The target is a polyketide cyclase from Actinomycetes.

Target sequence: MSDQITVTRTVPASPAQLFALLSTPTRHQEIDSADMLRGVEGATEIGGVGDEFVMNMHNGDLGDYQMRNTVTSFDPDRVIGWAPSMHPIDAKKDTIGDVRAEGHTYTWHLEPEGDGTKVTQVYDWSGVQDQGFRGFFPMLTEDQLADSIEKAGRAASS

Starting minibinder sequence: SLKLIDLDPDDLEDLEKFSKYMKKIIPIISFYPPAPKPLPDFDPDDPESVELVKKLLEQYKRNQ

Predicted structure:
């Protein structure tokens, strides 16, 4: 059983343009197709592995909640990724039970290709330890991951 | 209180329970890519709704 999905697409934005978008959490709303993002607390720029940014979230079924994103990969203009977790981890215990919603990662690899970028996104849930939470993966499809790359390409080059 | 592994994918009441739980857990997966596609409301009179939730529960049980 595979614990990851990998998707590759080429976009006209440069690696520097994409990295600037991805390393600036206040810009993540530009590619938020679900309209769930409500703002960022803490640093507005990612500077390295171990940095954290807290995204204020809203969804009609779950209401208001916060996701803490811990940077797991950071190589300027080449690689950036993070691991989201519910913040605090037990914030919605009364709603979803004793579930530890953490351990999965999103990692973007940016390779120059002409004037644009060959983007590879890795969606990996091998680190999810809570078996109840793990049972829901994958919640995203290859098409959704590819769509996010296309949106990032457009947002980064505008 | 709800034990998802014990839900029966052939039982419409169990599919409704699973669907309600899924609607709350899906947004936690988060963005980047952006949030997962919202799960439609369960409709026990719509065969497509039943089949969708049944397949999701069967997938959940296989992943255990």
């Amino acid at each position: 059983m595979s614990d990851q999905i990998t998707v590759t697409r080429t976009v006209p934005a440069s690696p520097a343009q994409l990295f600037a978008l991805l390393s600036t959490p206040t810009r993540h709303q530009e590619i938020d197709s679900a309209d769930m993002l409500r703002g960022v607390e803490g640093a507005t720029e990612i500077g390295g592995v171990g940095d954290e940014f807290v995204m204020n979230m809203h969804n009609g079924d779950l209401g208001d909640y916060q996701m803490r994103n811990t940077v797991t990969s950071f190589d300027p203009d080449r690689v950036i990724g993070w691991a989201p977790s519910m913040h605090p981890i037990d914030a919605k215990k009364d709603t979803i039970g004793d579930v530890r919603a953490e351990g999965h990662t999103y990692t973007w690899h940016l390779e120059p290709e002409g004037d644009g970028t060959k983007v590879t996104q890795v969606y990996d849930w091998s680190g999810v330890q809570d078996q109840g939470f793990r049972g829901f993966f994958p919640m995203l499809t290859e098409d959704q991951l590819a769509d996010s790359i296309e949106k990032a390409g457009r947002a980064a080059s505008s | 209180s709800l034990k998802l592994i014990d839900l029966d994918p052939d039982d419409l009441e169990d599919l409704e329970k699973f669907s309600k739980y899924m609607k709350k857990i899906i947004p936690i997966i988060s963005f980047y890519p952006p949030a997962p596609k919202p799960l439609p409301d369960f409709d026990p009179d719509d065969p497509e709704s039943v089949e969708l939730v049944k397949k999701l529960l069967e997938q959940y049980k296989r992943n255990q």

All structures and effects on binding below are computed predictions, plausible but not measured.

## Candidate 1: I29L

I29L gives an equivalent predicted binder and is not kept. Either side chain at this helix 1 position rests against target F133, F137 and M139. Leucine adds target F136, but the backbone hydrogen bond to target H104 is lost, so the changes may offset each other.

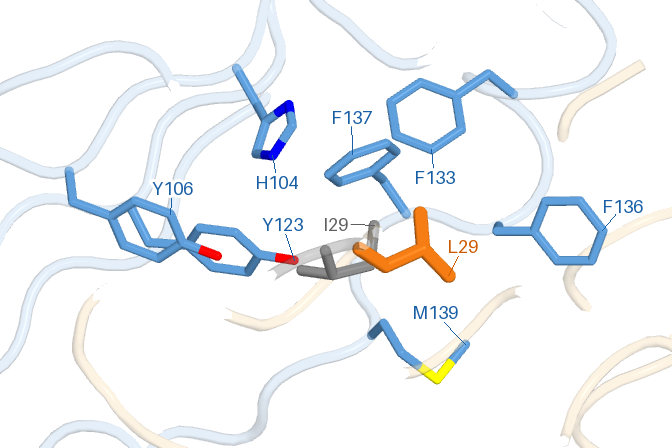
I29L near target H104, F133 and F136, with the old side chain gray, the new one orange and target residues blue. Only one of the repeated predictions is pictured each time, with dashes for its possible hydrogen bonds; only those that persist from model to model count as bonds in the text.

## Candidate 2: I28L/Y32F/P36M

I28L/Y32F/P36M is a better predicted binder and becomes the working design. In helix 1, binder L28 exchanges target M67 for Y65, A101 and F133. In the following loop, binder F32 adds target L22, while binder M36 settles against target M139, L140 and Q144, a patch that proline only grazed. Broader nonpolar contact probably helps, though no single mutation can be credited.

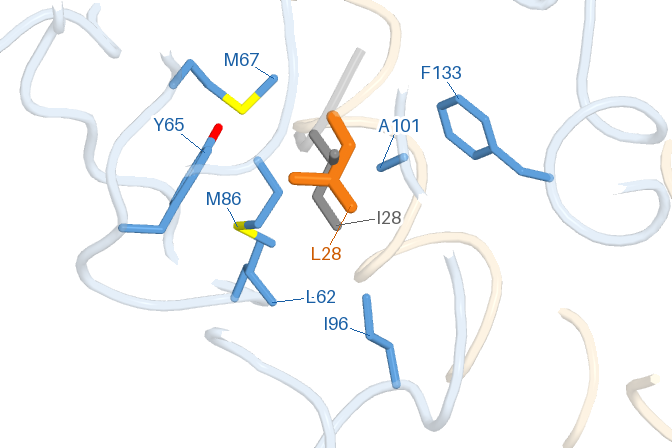
I28L among target L62, Y65, M86, A101 and F133.

## Candidate 3: F18I/L28F/Q59E

F18I/L28F/Q59E yields a poorer predicted binder and is dropped. Binder I18 still meets target F136, and the larger F28 adds target M67 and K92 and a backbone hydrogen bond to H104. However, binder P27 loses its hydrogen bond to target Y65, and E59 in helix 2 makes no lasting contact. The cause is not isolated.

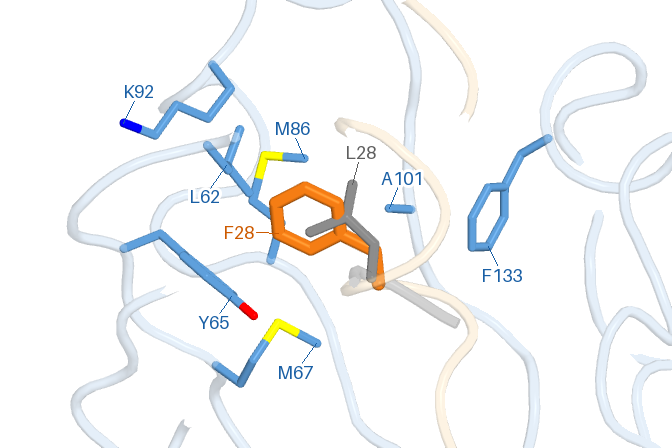
L28F beside target Y65, M67, M86 and K92.

## Candidate 4: L2Y

With L2Y, predicted binding is essentially unchanged, and leucine stays. Neither residue at this N-terminal position engages the target consistently. Binder P33 loses contact with target W108, at no evident cost.

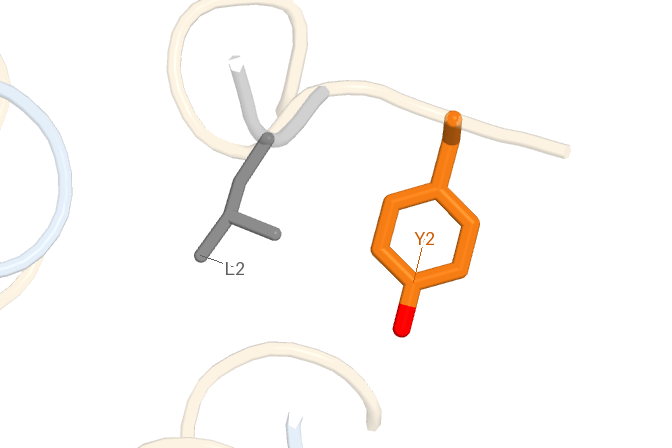
L2Y, with the old binder overlaid on the new pose and no target residue close enough to draw.

## Candidate 5: K24Q

K24Q makes neither a better nor a poorer predicted binder and is not adopted. The helix 1 lysine lies against target D61 and T95. Glutamine instead hydrogen-bonds to the backbone of target D61, apparently an even trade.

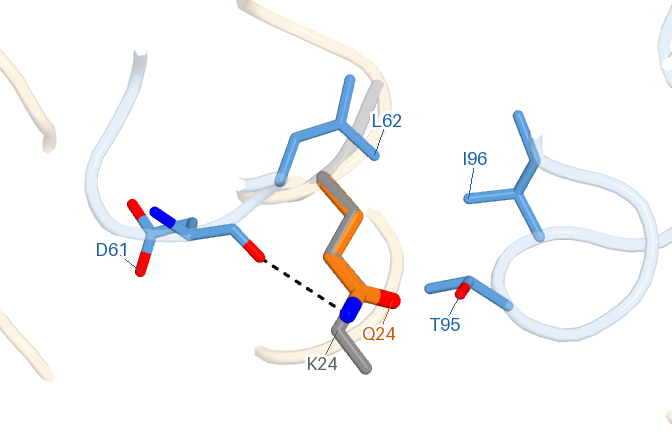
K24Q near target D61 and T95.

## Candidate 6: S30N

S30N produces a better predicted binder and is carried forward. At the end of helix 1, serine only brushes target Y106, whereas asparagine hydrogen-bonds to it through its own backbone. Binder I29 gains a backbone hydrogen bond to target Y123. Binder F31 picks up target W108 as P33 releases it, and binder F32 trades target H28 for M57. The benefit seems to come from reseating this whole segment.

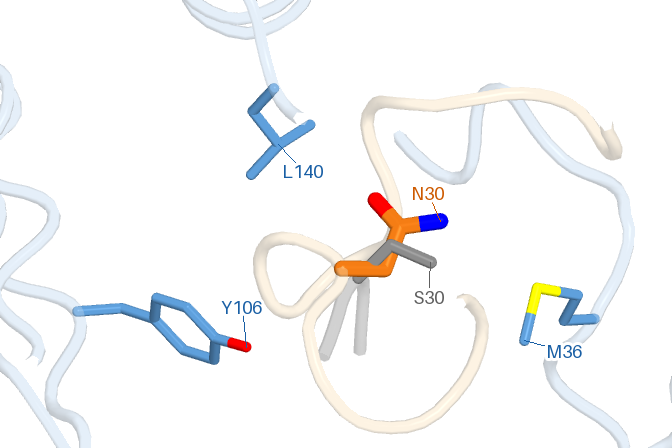
S30N with target M36, Y106 and L140.

## Candidate 7: P27I

P27I is a far poorer predicted binder, so proline remains. Isoleucine retains target N59 and L62 and adds target M36, while binder F32 loses target F53. These modest changes do not explain so large a drop. Proline's ring may impose a shape that helix 1 needs here.

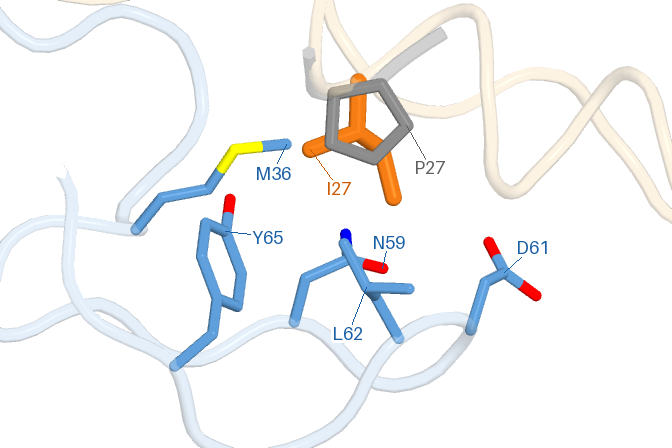
P27I against target M36, N59 and L62.

## Candidate 8: M22E

M22E gives a poorer predicted binder and is discarded. This helix 1 position still touches target F136 and M139, but a carboxylate probably suits those nonpolar neighbors badly. Binder P27 also loses target L62, and binder F32 loses target L37 and F53.

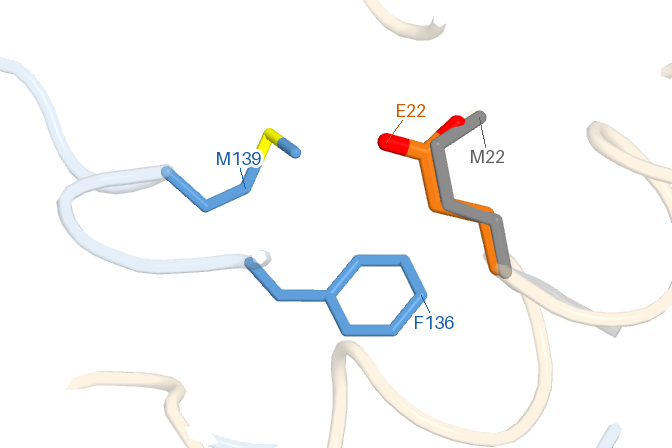
M22E beside target F136 and M139.

## Candidate 9: F31Y

With F31Y, the design is a poorer predicted binder and is set aside. The loop phenylalanine lies among target Y106, W108, Q121, Y123, L140 and L145. Tyrosine occupies a different patch, including target F53, M55 and W82, and hydrogen-bonds to target H28. Backbone hydrogen bonds from binder I29 and N30 to target Y123 and Y106 disappear, which may outweigh the new one.

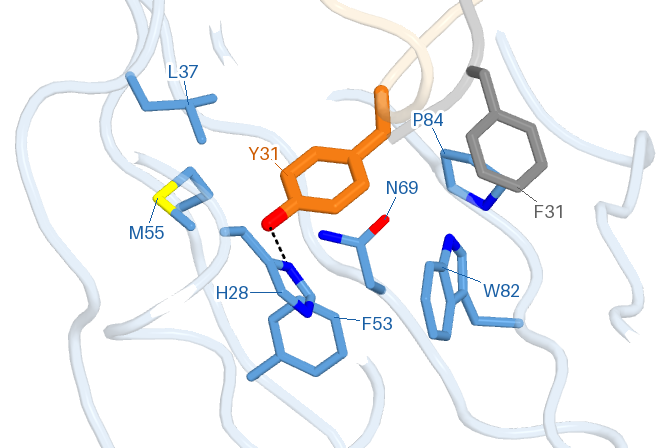
F31Y near target H28, F53 and W82, with the old binder overlaid on the new pose.

## Candidate 10: K23A

K23A results in a poorer predicted binder, and the lysine in helix 1 is retained. Alanine still touches target D61 but cannot form the salt bridge, a likely source of the cost. Backbone hydrogen bonds to target Y123 and W82 also vanish, although binder Q59 gains a bond to target F137.

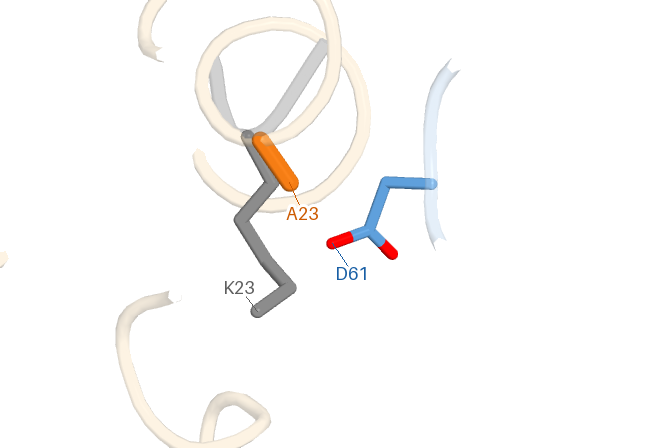
K23A next to target D61.

## Candidate 11: L4K/F32M/A35S

The loop mutations L4K/F32M/A35S make a poorer predicted binder and are not kept. Binder K4 loses leucine's contact with target F136. Binder M32 gains target H28 but gives up F53, M55, M57, N69, Y106 and the hydrogen bond to W82. Binder S35 stays against target Q144. Losses at either position 4 or 32 could be responsible.

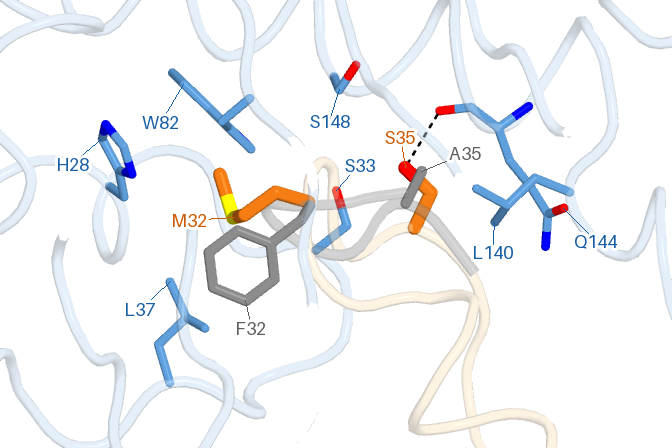
F32M and A35S with target H28, L37, W82 and Q144.

## Candidate 12: A35D

A35D is a poorer predicted binder, leaving the working design unchanged. The loop aspartate leaves target Q144, hydrogen-bonds to target S33 and forms a salt bridge with target K151, but also approaches the negatively charged target D147. That repulsion, with lost backbone hydrogen bonds to target Y106 and Y123, may exceed the gains.

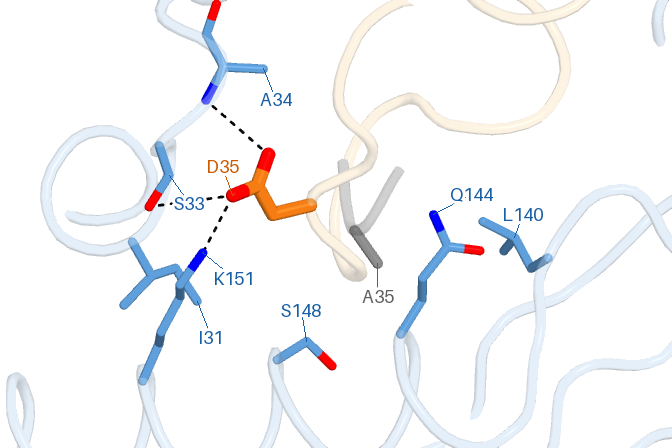
A35D near target S33, Q144 and K151.

## Candidate 13: I25V/A35L/Q64H

Combining I25V/A35L/Q64H gives a poorer predicted binder, which is dropped. Binder L35 adds target L140, L145 and S148. However, the shorter V25 in helix 1 no longer reaches target V99, and the C-terminal H64 lacks glutamine's hydrogen bond to target Q131. Binder M36 also loses target Q144. The individual effects cannot be separated.

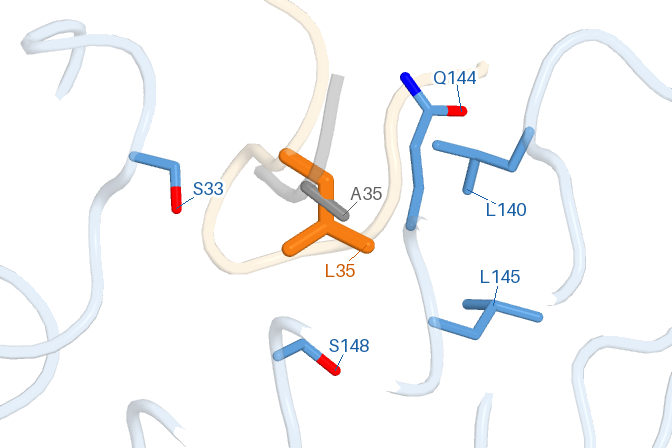
A35L against target L140, Q144, L145 and S148.

## Candidate 14: N30V/F31M/P34W

N30V/F31M/P34W yields a poorer predicted binder and is not adopted. Binder V30 touches target L140 but loses the backbone hydrogen bond to target Y106, and binder M31 makes only glancing contact. In the loop, binder W34 trades target M36 and L37 for H28 and I31. Together, the mutations may disturb how the loop sits.

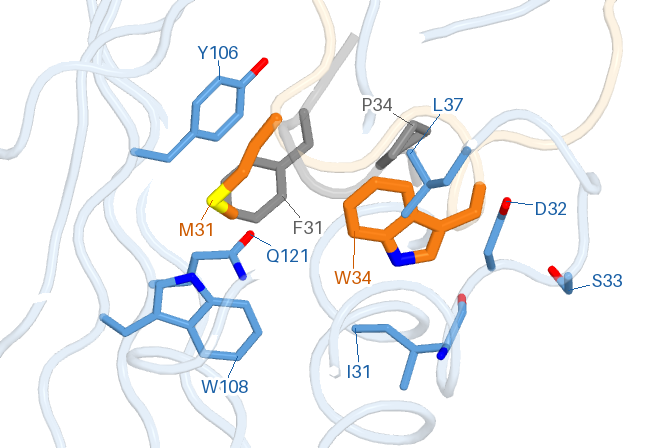
P34W and F31M with target I31, D32, S33 and Y106.

## Candidate 15: E16D/I26A/F31G

E16D/I26A/F31G gives a better predicted binder and becomes the working design. In helix 1, position 16 remains without stable target contact, while A26 sits against target M139, which isoleucine only skimmed. Binder G31 surrenders nearly all of phenylalanine's packing, and binder Q59 gains hydrogen bonds to the backbone of target F136 and F137. The contacts do not readily explain the gain, though smaller residues might let the helix and loop settle with less strain.

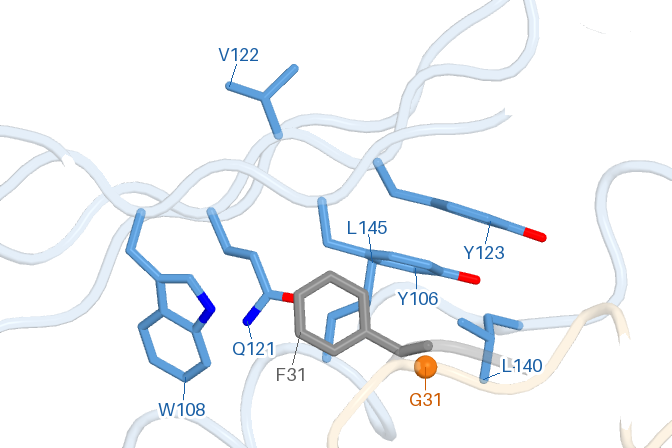
F31G beside target Y106, W108, Y123 and L140.

## Candidate 16: L4E/Y21E/Y60H

L4E/Y21E/Y60H is a poorer predicted binder and is discarded. Both glutamates lose contact with target F136, and E21 in helix 1 also forfeits tyrosine's packing and hydrogen bond with target I96. In helix 2, H60 still meets target G135 and F136. Replacing the nonpolar cover around target F136 with charges is a plausible cause.

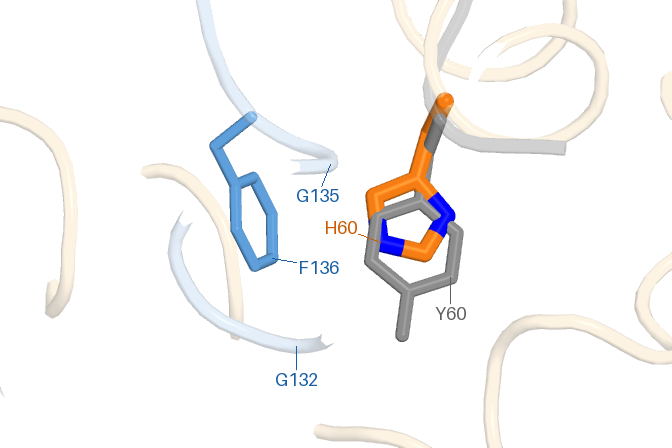
Y60H near target G132, G135 and F136.

## Candidate 17: F32D

F32D makes a better predicted binder and is kept. The loop aspartate sheds much of phenylalanine's packing but retains target F53 and the backbone hydrogen bond to target W82, and adds a hydrogen bond to target H28. Binder I29 also gains a backbone hydrogen bond to target H104, while binder I25 and M36 reach target V99 and L140, respectively. A small polar partner for the histidine may let neighboring residues fit more closely.

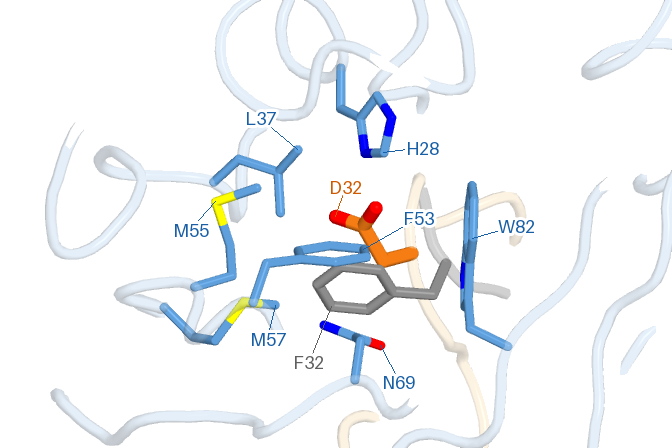
F32D among target H28, F53 and W82.

## The final design and what the predictions favor

The best design is candidate 17, a far better predicted binder than the start, with a confidently modelled interface. It carries E16D/I26A/I28L/S30N/F31G/Y32D/P36M.

Final sequence: SLKLIDLDPDDLEDLDKFSKYMKKIAPLINGDPPAMKPLPDFDPDDPESVELVKKLLEQYKRNQ

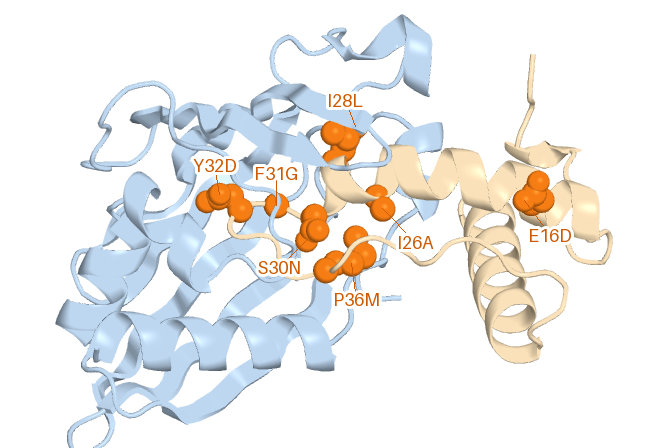
The final complex, with the target pale blue, the binder pale orange and side chains that differ from the start as orange spheres.

The predictions favor a nonpolar face around target F136, supplied by binder L4, F18, Y21, M22, I25, I29 and Y60. Binder L28 extends this face toward target L62, Y65 and M86, and binder M36 covers target M139 and L140. Within helix 1, they favor proline at 27 and a positive charge at 23, opposite target D61. Near the C terminus, the amides of binder Q59, N63 and Q64 hydrogen-bond to the target's backbone.

Where helix 1 enters the loop, fit appears to matter more than bulk. The favored binder residues are asparagine at 30 and aspartate at 32, facing target H28. Alanine at 26 and glycine at 31, like L28 and M36, are supported only as parts of combinations.

The predictions argue against isoleucine at binder position 27 above all, and against acidic residues at 22 or 35, alanine at 23 and tyrosine at 31. Charges at 4 and 21 also look unfavorable, although they are tested only alongside other mutations.